A lysine beside a cluster of phenylalanines marked the site on the target, a bacterial FecR protein domain-containing protein.

Target sequence: MLKKIAIFILAPLTIQANVLFGEEFIGGLRNAKGTCSIERNGVDIPAQNGFKILQNDILKTGPNGSIGVIFKDNTRISMGPDSRIVMSRYVFEPDQNRFSFLAKIVKGSLSYISGSLGKLSPESVAVETPTATVGIRGTRFLLKIDNP

Starting minibinder, 94 residues: SNKYNLIPVQAELEVEDNEENLKKMKEAAIKLQKAIQPFAEKKEYTEEDRKKIIEKTKKFFEELSKLDPKNLTVDLILPNGEVVEWEYSKGDNQ

Co-folded model of the target and the binder:
């Protein structure tokens, strides 16, 4: 039985034998600027362009930071300064008609542009805020959390 | 500031899910981390360092390819931000 496995090595920060066994990467970072990091398995990693992301990564930007993400289905998100977003769920399996995109914005701002996932299954896309769950209407939208 | 040179290596492969493959993947990953650790801890980053890191990462790619994966990608991000990628897919029929 074939399984998709991701392996992540980060010298010098990874501890011996720290191989991530599990799910496939869901997307990659683009246009990271300023102070940016990813929290993965409780470890805070400085963000770099080209970094691939996993489900449950927490993306963080500081006061001068911004991050873009391109997912496997070409969904695009952008984060403005002072933002924290959890990539809670990503499923893109069109051959099996399985779709899910769930991001949780804890604070800051999020811009969303639909890729294939949102075009094929718009009802499968949601963004959770501290007070509500927001679905998409159309191909792009912007959220800003006024009170963290 | 630059306390060390971060050197991410990110691999994804589609392979038979068994304990022997998992063991080989872990052994290959540990070997690569040990091989590139000294370059991450250096203050300077030279063209010779670049070549050596690439060579060691290519060997990691080759070790993973011996597991007969359906798909394999290995991405190396060098200290200067340059990305080097190796890819393998079982292509058309043989």
């Amino acid at each position: 039985m074939l399984k998709k496995i991701a392996i992540f090595i980060l010298a010098p920060l990874t501890i011996q034998a720290n191989v991530l066994f599990g799910e496939e990467f869901i997307g990659g970072l683009r246009n990271a600027k300023g102070t940016c990091s990813i929290e993965r398995n409780g470890v805070d990693i400085p963000a770099q362009n080209g970094f691939k992301i996993l489900q449950n990564d927490i993306l963080k930007t500081g006061p001068n930071g911004s991050i873009g993400v391109i997912f496997k289905d070409n969904t695009r998100i952008s984060m403005g300064p002072d933002s924290r977003i959890v990539m809670s769920r990503y499923v893109f399996e069109p051959d099996q008609n399985r779709f899910s995109f769930l991001a949780k914005i804890v604070k800051g701002s999020l811009s969303y542009i639909s890729g294939s996932l949102g075009k094929l299954s718009p009802e499968s896309v949601a963004v959770e805020t501290p007070t509500a769950t927001v679905g998409i209407r159309g191909t792009r939208f912007l959220l800003k959390i006024d009170n963290p | 500031s630059n306390k060390y040179n971060l050197i991410p290596v990110q691999a994804e492969l589609e392979v038979e899910d068994n304990e022997e493959n998992l063991k080989k993947m872990k052994e290959a990953a540990i070997k690569l981390q040990k091989a590139i650790q000294p370059f991450a801890e250096k203050k300077e980053y030279t063209e010779e360092d670049r070549k050596k890191i690439i060579e060691k990462t290519k060997k990691f790619f080759e070790e993973l390819s011996k597991l007969d994966p359906k798909n394999l990608t290995v991405d190396l991000i060098l200290p200067n931000g340059e990305v080097v990628e190796w890819e393998y897919s079982k292509g058309d029929n043989q």

That lysine, target Lys52, formed a salt bridge with binder Asp75. The binder's first strand paired with the target's N-terminal strand, and its helices covered target Ile5, Ile7 and Ile9. All structures were computed, and each effect came from comparing predicted interfaces, not from measurement.

The first variant was Pro8Asn+Glu14Val, both in the binder's first strand. Pro8 had rested against target Leu10 and Phe51, and Glu14 against target Leu2 and Lys4. For binding to the target, the pair was predicted to be beneficial, and it became the running best. Asn8 kept only the Leu10 contact, Val14 kept the glutamate's partners, and binder Gln33 reached target Ile15 and Gln16. Removing a proline and adding a valine could each favor a regular strand, but their contributions were not separated.

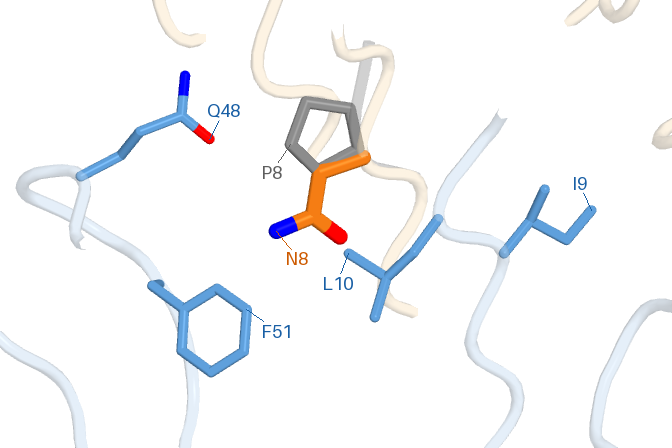
Pro8Asn, with the old side chain gray, the new one orange, and target Ile9, Leu10, Gln48 and Phe51 blue. These views use one predicted model apiece and draw its polar contacts as dashes; the text counts only contacts that most of the models share.

Ala40Lys changed a residue of the first helix that sat against target Ala11 and Pro12. It was evaluated for its effect on predicted binding, and the call was strongly unfavorable. The binder could no longer be placed reliably. A long, charged side chain probably did not fit where a methyl group had met nonpolar surface.

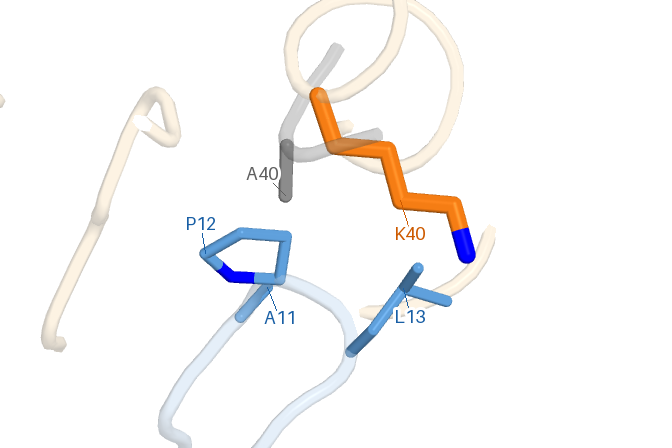
Ala40Lys with target Ala11, Pro12 and Leu13.

Val9Ala+Gln10Asn shortened neighboring strand residues. Val9 had lain against target Ile9, while Gln10 had touched target Phe25, Phe51 and Lys52 and hydrogen-bonded to the backbone of Gly50 and Lys52. The computed classification was strongly affinity-reducing. Ala9 retained the backbone pairing but lost the side-chain contact, and Asn10 lost Phe51 and the hydrogen bonds. Insufficient reach at either position could have been responsible.

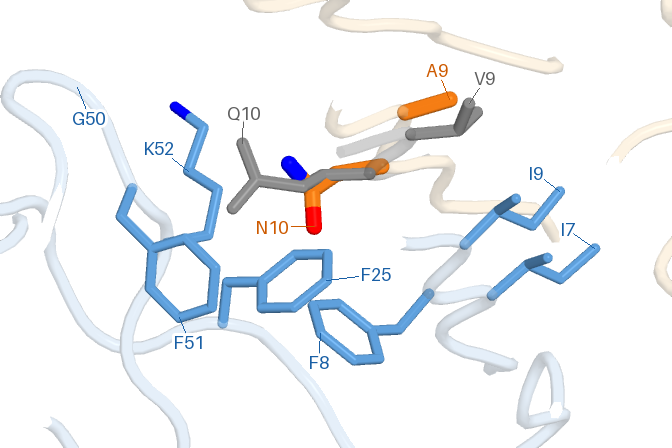
Val9Ala+Gln10Asn with target Ile9, Phe25, Gly50, Phe51 and Lys52.

Ala40Gly removed the methyl group facing target Ala11 and Pro12. The variant's predicted affinity sank far below the running best. Gly40 only grazed Pro12, and glycine may also have loosened the helix. Together with the lysine result, this suggested a close fit around alanine.

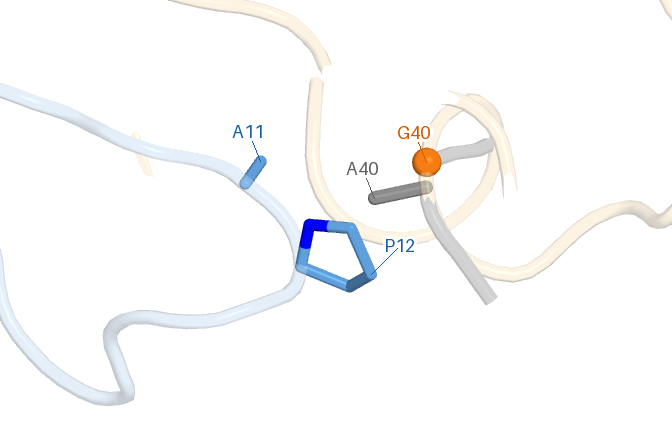
Ala40Gly beside target Ala11 and Pro12.

Glu12Tyr+Lys26Trp put aromatic rings into the first strand and first helix. Glu12 had made a salt bridge with target Lys72 and a hydrogen bond to the backbone of target Phe25, while lying near the like charge of target Glu24. Lys26 had touched target Val19 and Phe21. Modelled binding underperformed the running best by a wide margin, and no dependable complex emerged. The lost salt bridge or the bulk of either ring might have been the cause.

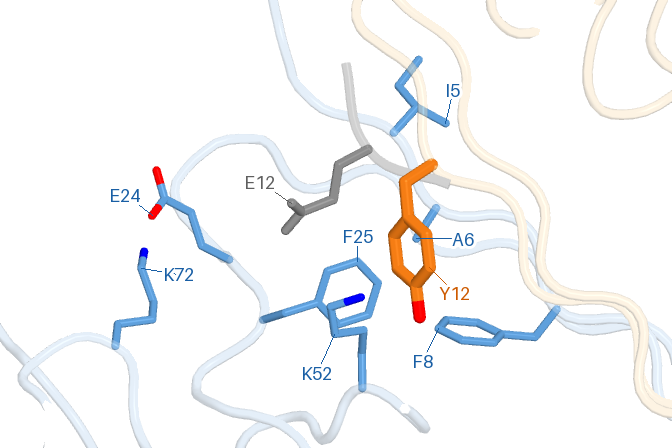
Glu12Tyr with target Glu24, Phe25, Lys52 and Lys72.

Leu6Ile+Val14Glu altered a loop residue touching target Leu13 and restored the original glutamate beside target Leu2 and Lys4. Here the mutations lowered predicted binding. Ile6 contacted target Pro46 instead of Leu13, while Glu14 kept the valine's neighbors. Either the shifted loop contact or glutamate's weaker preference for strands could have accounted for the decline.

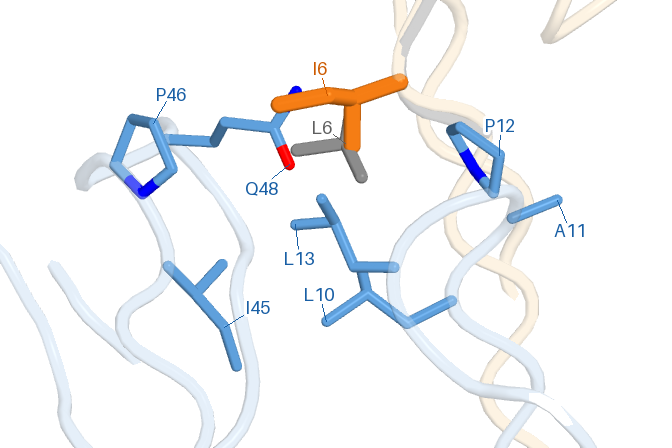
Leu6Ile with target Leu10, Leu13 and Pro46.

Gln10Glu replaced the amide that bonded to the backbone of target Gly50 and Lys52 with a carboxylate of similar size. For binding to the target, it was predicted to be highly detrimental. Glu10 kept the bond to Lys52 but lost the one to Gly50, along with its contact with target Phe51. Glutamine can both donate and accept hydrogen bonds, whereas charged glutamate only accepts, so the missing donor was the likely problem.

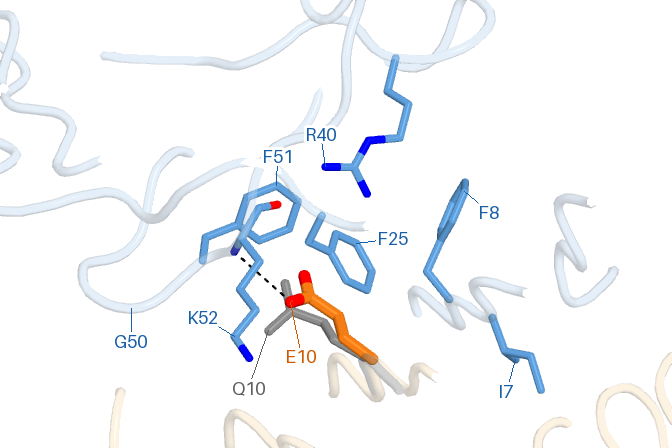
Gln10Glu with target Phe25, Gly50, Phe51 and Lys52.

Met25Ile changed a residue of the first helix that leaned on target Ile5. Its effect on predicted binding was evaluated, and the call was favorable, so it joined the running best. Ile25 touched target Ile7 as well as Ile5. The branched, less flexible side chain probably fitted this hydrophobic face of the target strand more snugly.

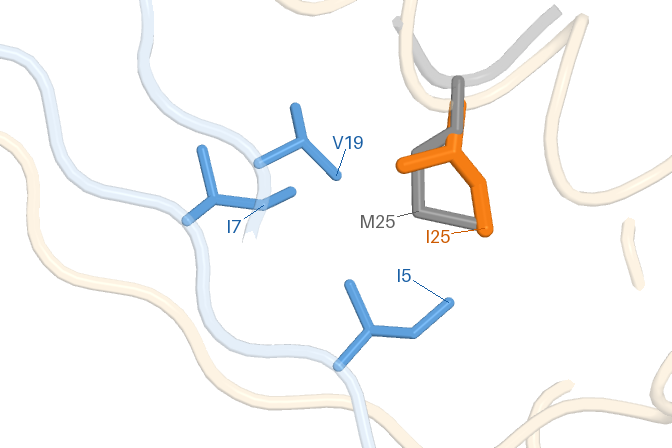
Met25Ile with target Ile5, Ile7 and Val19.

Glu87Ser lay in the third strand, where the glutamate had no persistent contact with the target. The computed classification was affinity-enhancing, and the mutation was carried forward. Ser87 made no lasting contact either. Elsewhere, binder Phe60 gained target Ile7, while the side chains of binder Val9 and Leu13 lost target Ile9 and Ile7, respectively. These shifts did not explain the improvement.

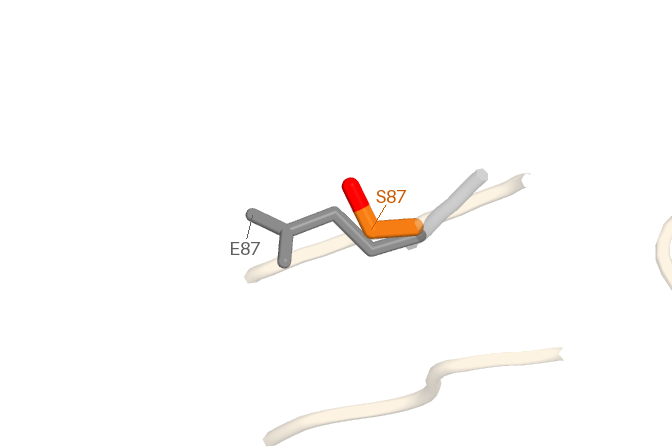
Glu87Ser, with no target residue near enough to be drawn.

Asn8Tyr+Ile77Leu involved the first and second strands. Asn8 had touched target Leu10, and Ile77 target Gln48 and Gly50. The variant's predicted affinity fell far below the running best. Yet Tyr8 added target Ile45, Gln48 and Phe51 and a hydrogen bond to the backbone of target Pro46, and Leu77 also reached Phe51. Crowding was possible, but the contacts offered no clear reason for the loss.

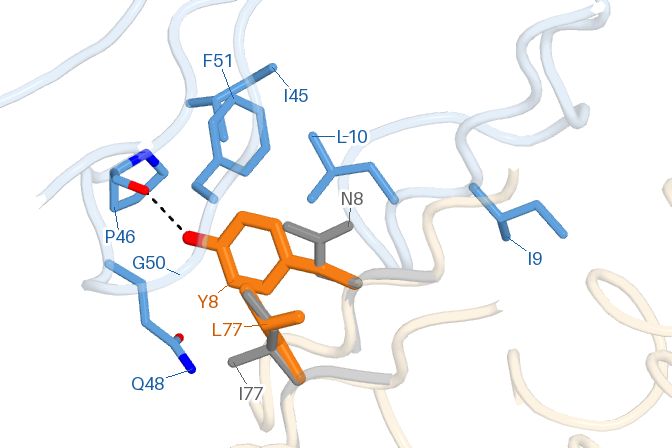
Asn8Tyr+Ile77Leu with target Leu10, Ile45, Pro46, Gln48, Gly50 and Phe51.

Asn8Thr placed a small, branched residue at the position next to target Leu10. Its modelled binding paralleled the running best, which kept Asn8. Thr8 touched target Leu10 and Phe51, and binder Val9 regained target Ile9. Threonine suits strands and apparently fitted, though the added contacts brought no clear advantage.

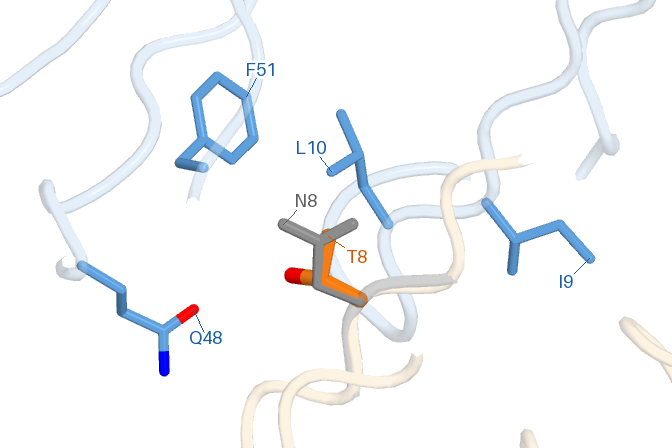
Asn8Thr with target Ile9, Leu10, Gln48 and Phe51.

Leu13Asn+Val83Ser made hydrophobic strand positions polar. Binder Leu13 had met target Ile5 through both backbone and side chain, while Val83 had only brushed target Asn49. Here the pair sharply lowered predicted binding. Asn13 kept just the backbone pairing, Ser83 had no lasting contact, and binder Gln10 lost its bond to target Gly50. Uncovering Ile5 was a plausible cause, although Ser83 might also have disturbed the binder's fold.

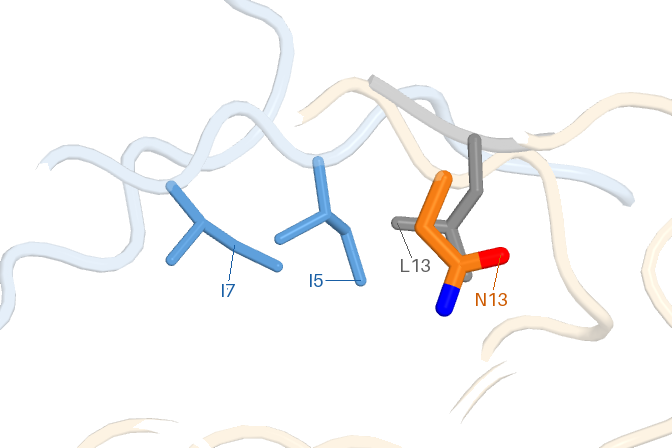
Leu13Asn beside target Ile5 and Ile7.

Ala11Ile enlarged a binder strand residue that paired with and rested on target Ile7. For binding to the target, it was predicted to be neutral, and it was not kept. Ile11 preserved those interactions, but binder Ile25 and Phe60 lost touch with target Ile7. The larger side chain seemed simply to replace packing that its neighbors had supplied.

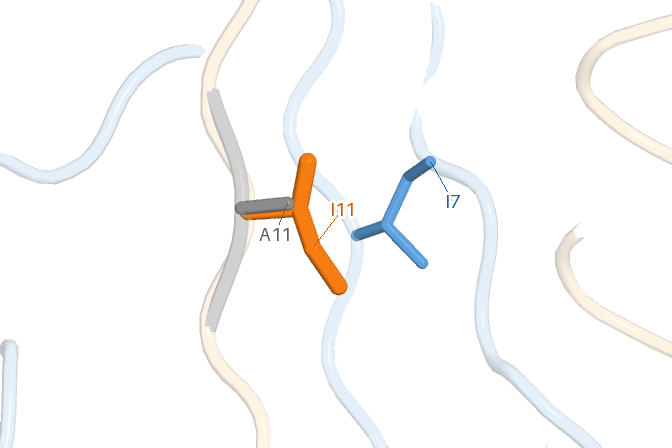
Ala11Ile beside target Ile7.

Asp17Glu+Lys26Tyr changed a loop and the first helix. Asp17 had a backbone hydrogen bond with target Met1 and a salt bridge with target Lys3, and Lys26 had touched target Phe21. The pair was evaluated for predicted binding, and the call was neutral, leaving the running best unchanged. Glu17 held the backbone bond and still touched Lys3, but without the salt bridge, while Tyr26 moved to target Val19. Both positions may have been tolerant, or their effects may have cancelled.

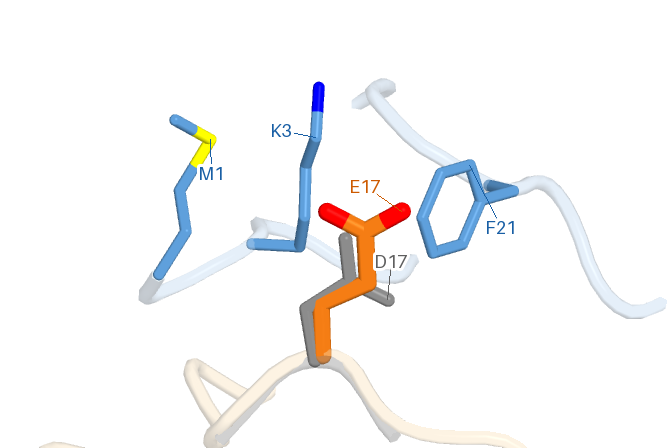
Asp17Glu with target Met1, Lys3 and Phe21.

Asn5Lys+Gln10Phe replaced a loop residue that skimmed target Ala11 and Pro12, and the glutamine bonded to target Gly50 and Lys52. The computed classification was strongly affinity-reducing. Lys5 remained peripheral. Phe10 lay against target Ala6, Phe8, Phe25 and Lys52, but its ring could not supply the hydrogen bonds. That loss fitted the earlier results at position 10, although a contribution from Lys5 could not be excluded.

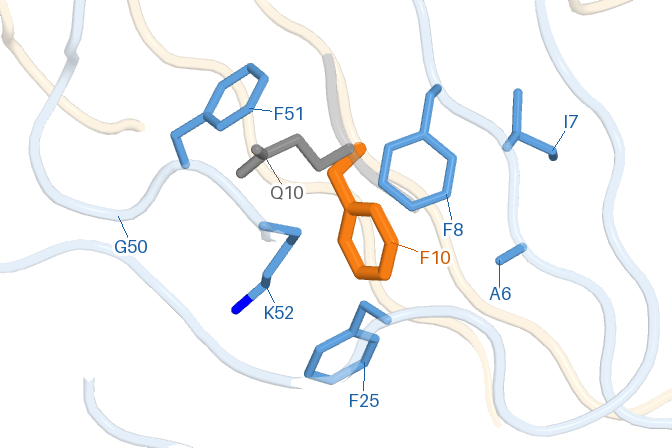
Gln10Phe with target Ala6, Phe8, Phe25, Gly50 and Lys52.

Asn8Phe+Gln10Asn enlarged the residue touching target Leu10 and shortened the one reaching the backbone of target Gly50 and Lys52. The variant's expected affinity dropped far below the running best. Its placement was too uncertain for contacts to be read. The shorter amide may again have fallen short, and a ring at position 8 may have added strain.

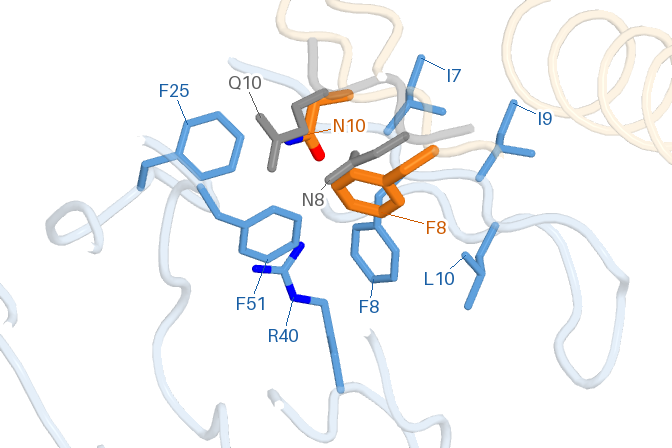
Asn8Phe+Gln10Asn with target Phe8, Leu10, Phe25 and Phe51.

Asn5Tyr changed the loop residue in glancing contact with target Ala11 and Pro12. Its modelled binding underperformed the running best. Tyr5 made the same marginal contacts, while binder Leu13 replaced Phe60 against target Ile7. The ring found no new partner, and the contacts left the decline unexplained.

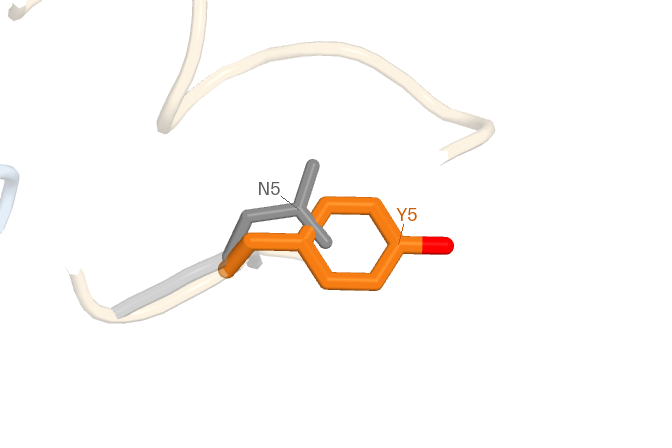
Asn5Tyr, with no target residue close enough to be shown.

Val15Asp introduced a charge where the binder's backbone paired with target Lys3. Here the mutation greatly lowered predicted binding, and no trustworthy arrangement of the complex was found. Aspartate is a poor strand former, so it may have disrupted the pairing or the binder's own packing, despite the nearby positive charge.

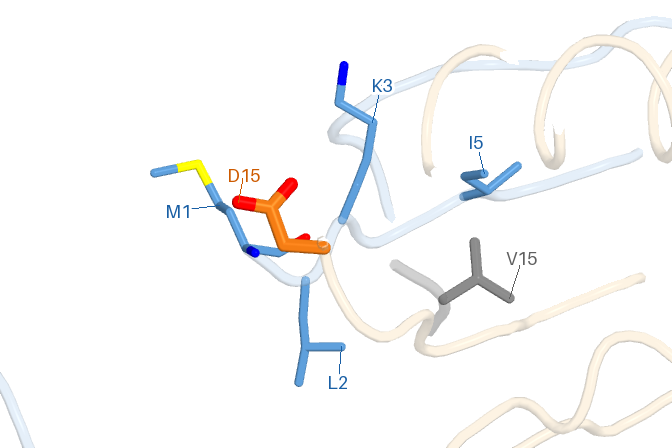
Val15Asp laid onto the earlier design's pose, with target Met1, Leu2, Lys3 and Ile5.

The overall best design was Pro8Asn+Glu14Val+Met25Ile+Glu87Ser. Its predicted binding was far better than that of the start, and its interface was modelled with confidence.

Final sequence: SNKYNLINVQAELVVEDNEENLKKIKEAAIKLQKAIQPFAEKKEYTEEDRKKIIEKTKKFFEELSKLDPKNLTVDLILPNGEVVEWSYSKGDNQ

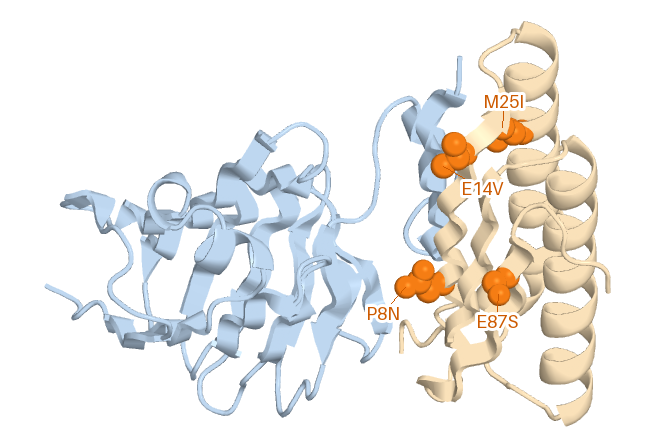
The final complex, with the target pale blue, the binder pale orange and the side chains that differ from the start as orange spheres.

The predictions favored a binder that paired its backbone, from residue 7 to 17, with target Met1 to Ala11. The clearest side-chain preference was for binder Gln10, long enough to reach the backbone of target Gly50 and Lys52 and able to donate a hydrogen bond. The predictions also favored strand-forming valine at binder position 15, isoleucine at 25 over target Ile5 and Ile7, and alanine at 40 against target Ala11 and Pro12. Small polar residues, asparagine or threonine, served about equally at position 8. Binder Val9, Leu13 and Val14, and Glu12 with its salt bridge to target Lys72, were supported only by paired mutations, while Ser87 helped for no evident reason.

The predictions disfavored replacing binder Gln10, and placing lysine or glycine at position 40, aspartate at 15 or tyrosine at 5. Variants with an aromatic ring at 8, 10 or 12 also fared badly, though each carried another mutation. Added contact alone was a poor guide to predicted binding, which tended to reward an intact strand, matched hydrogen bonds and closely fitting hydrophobic side chains.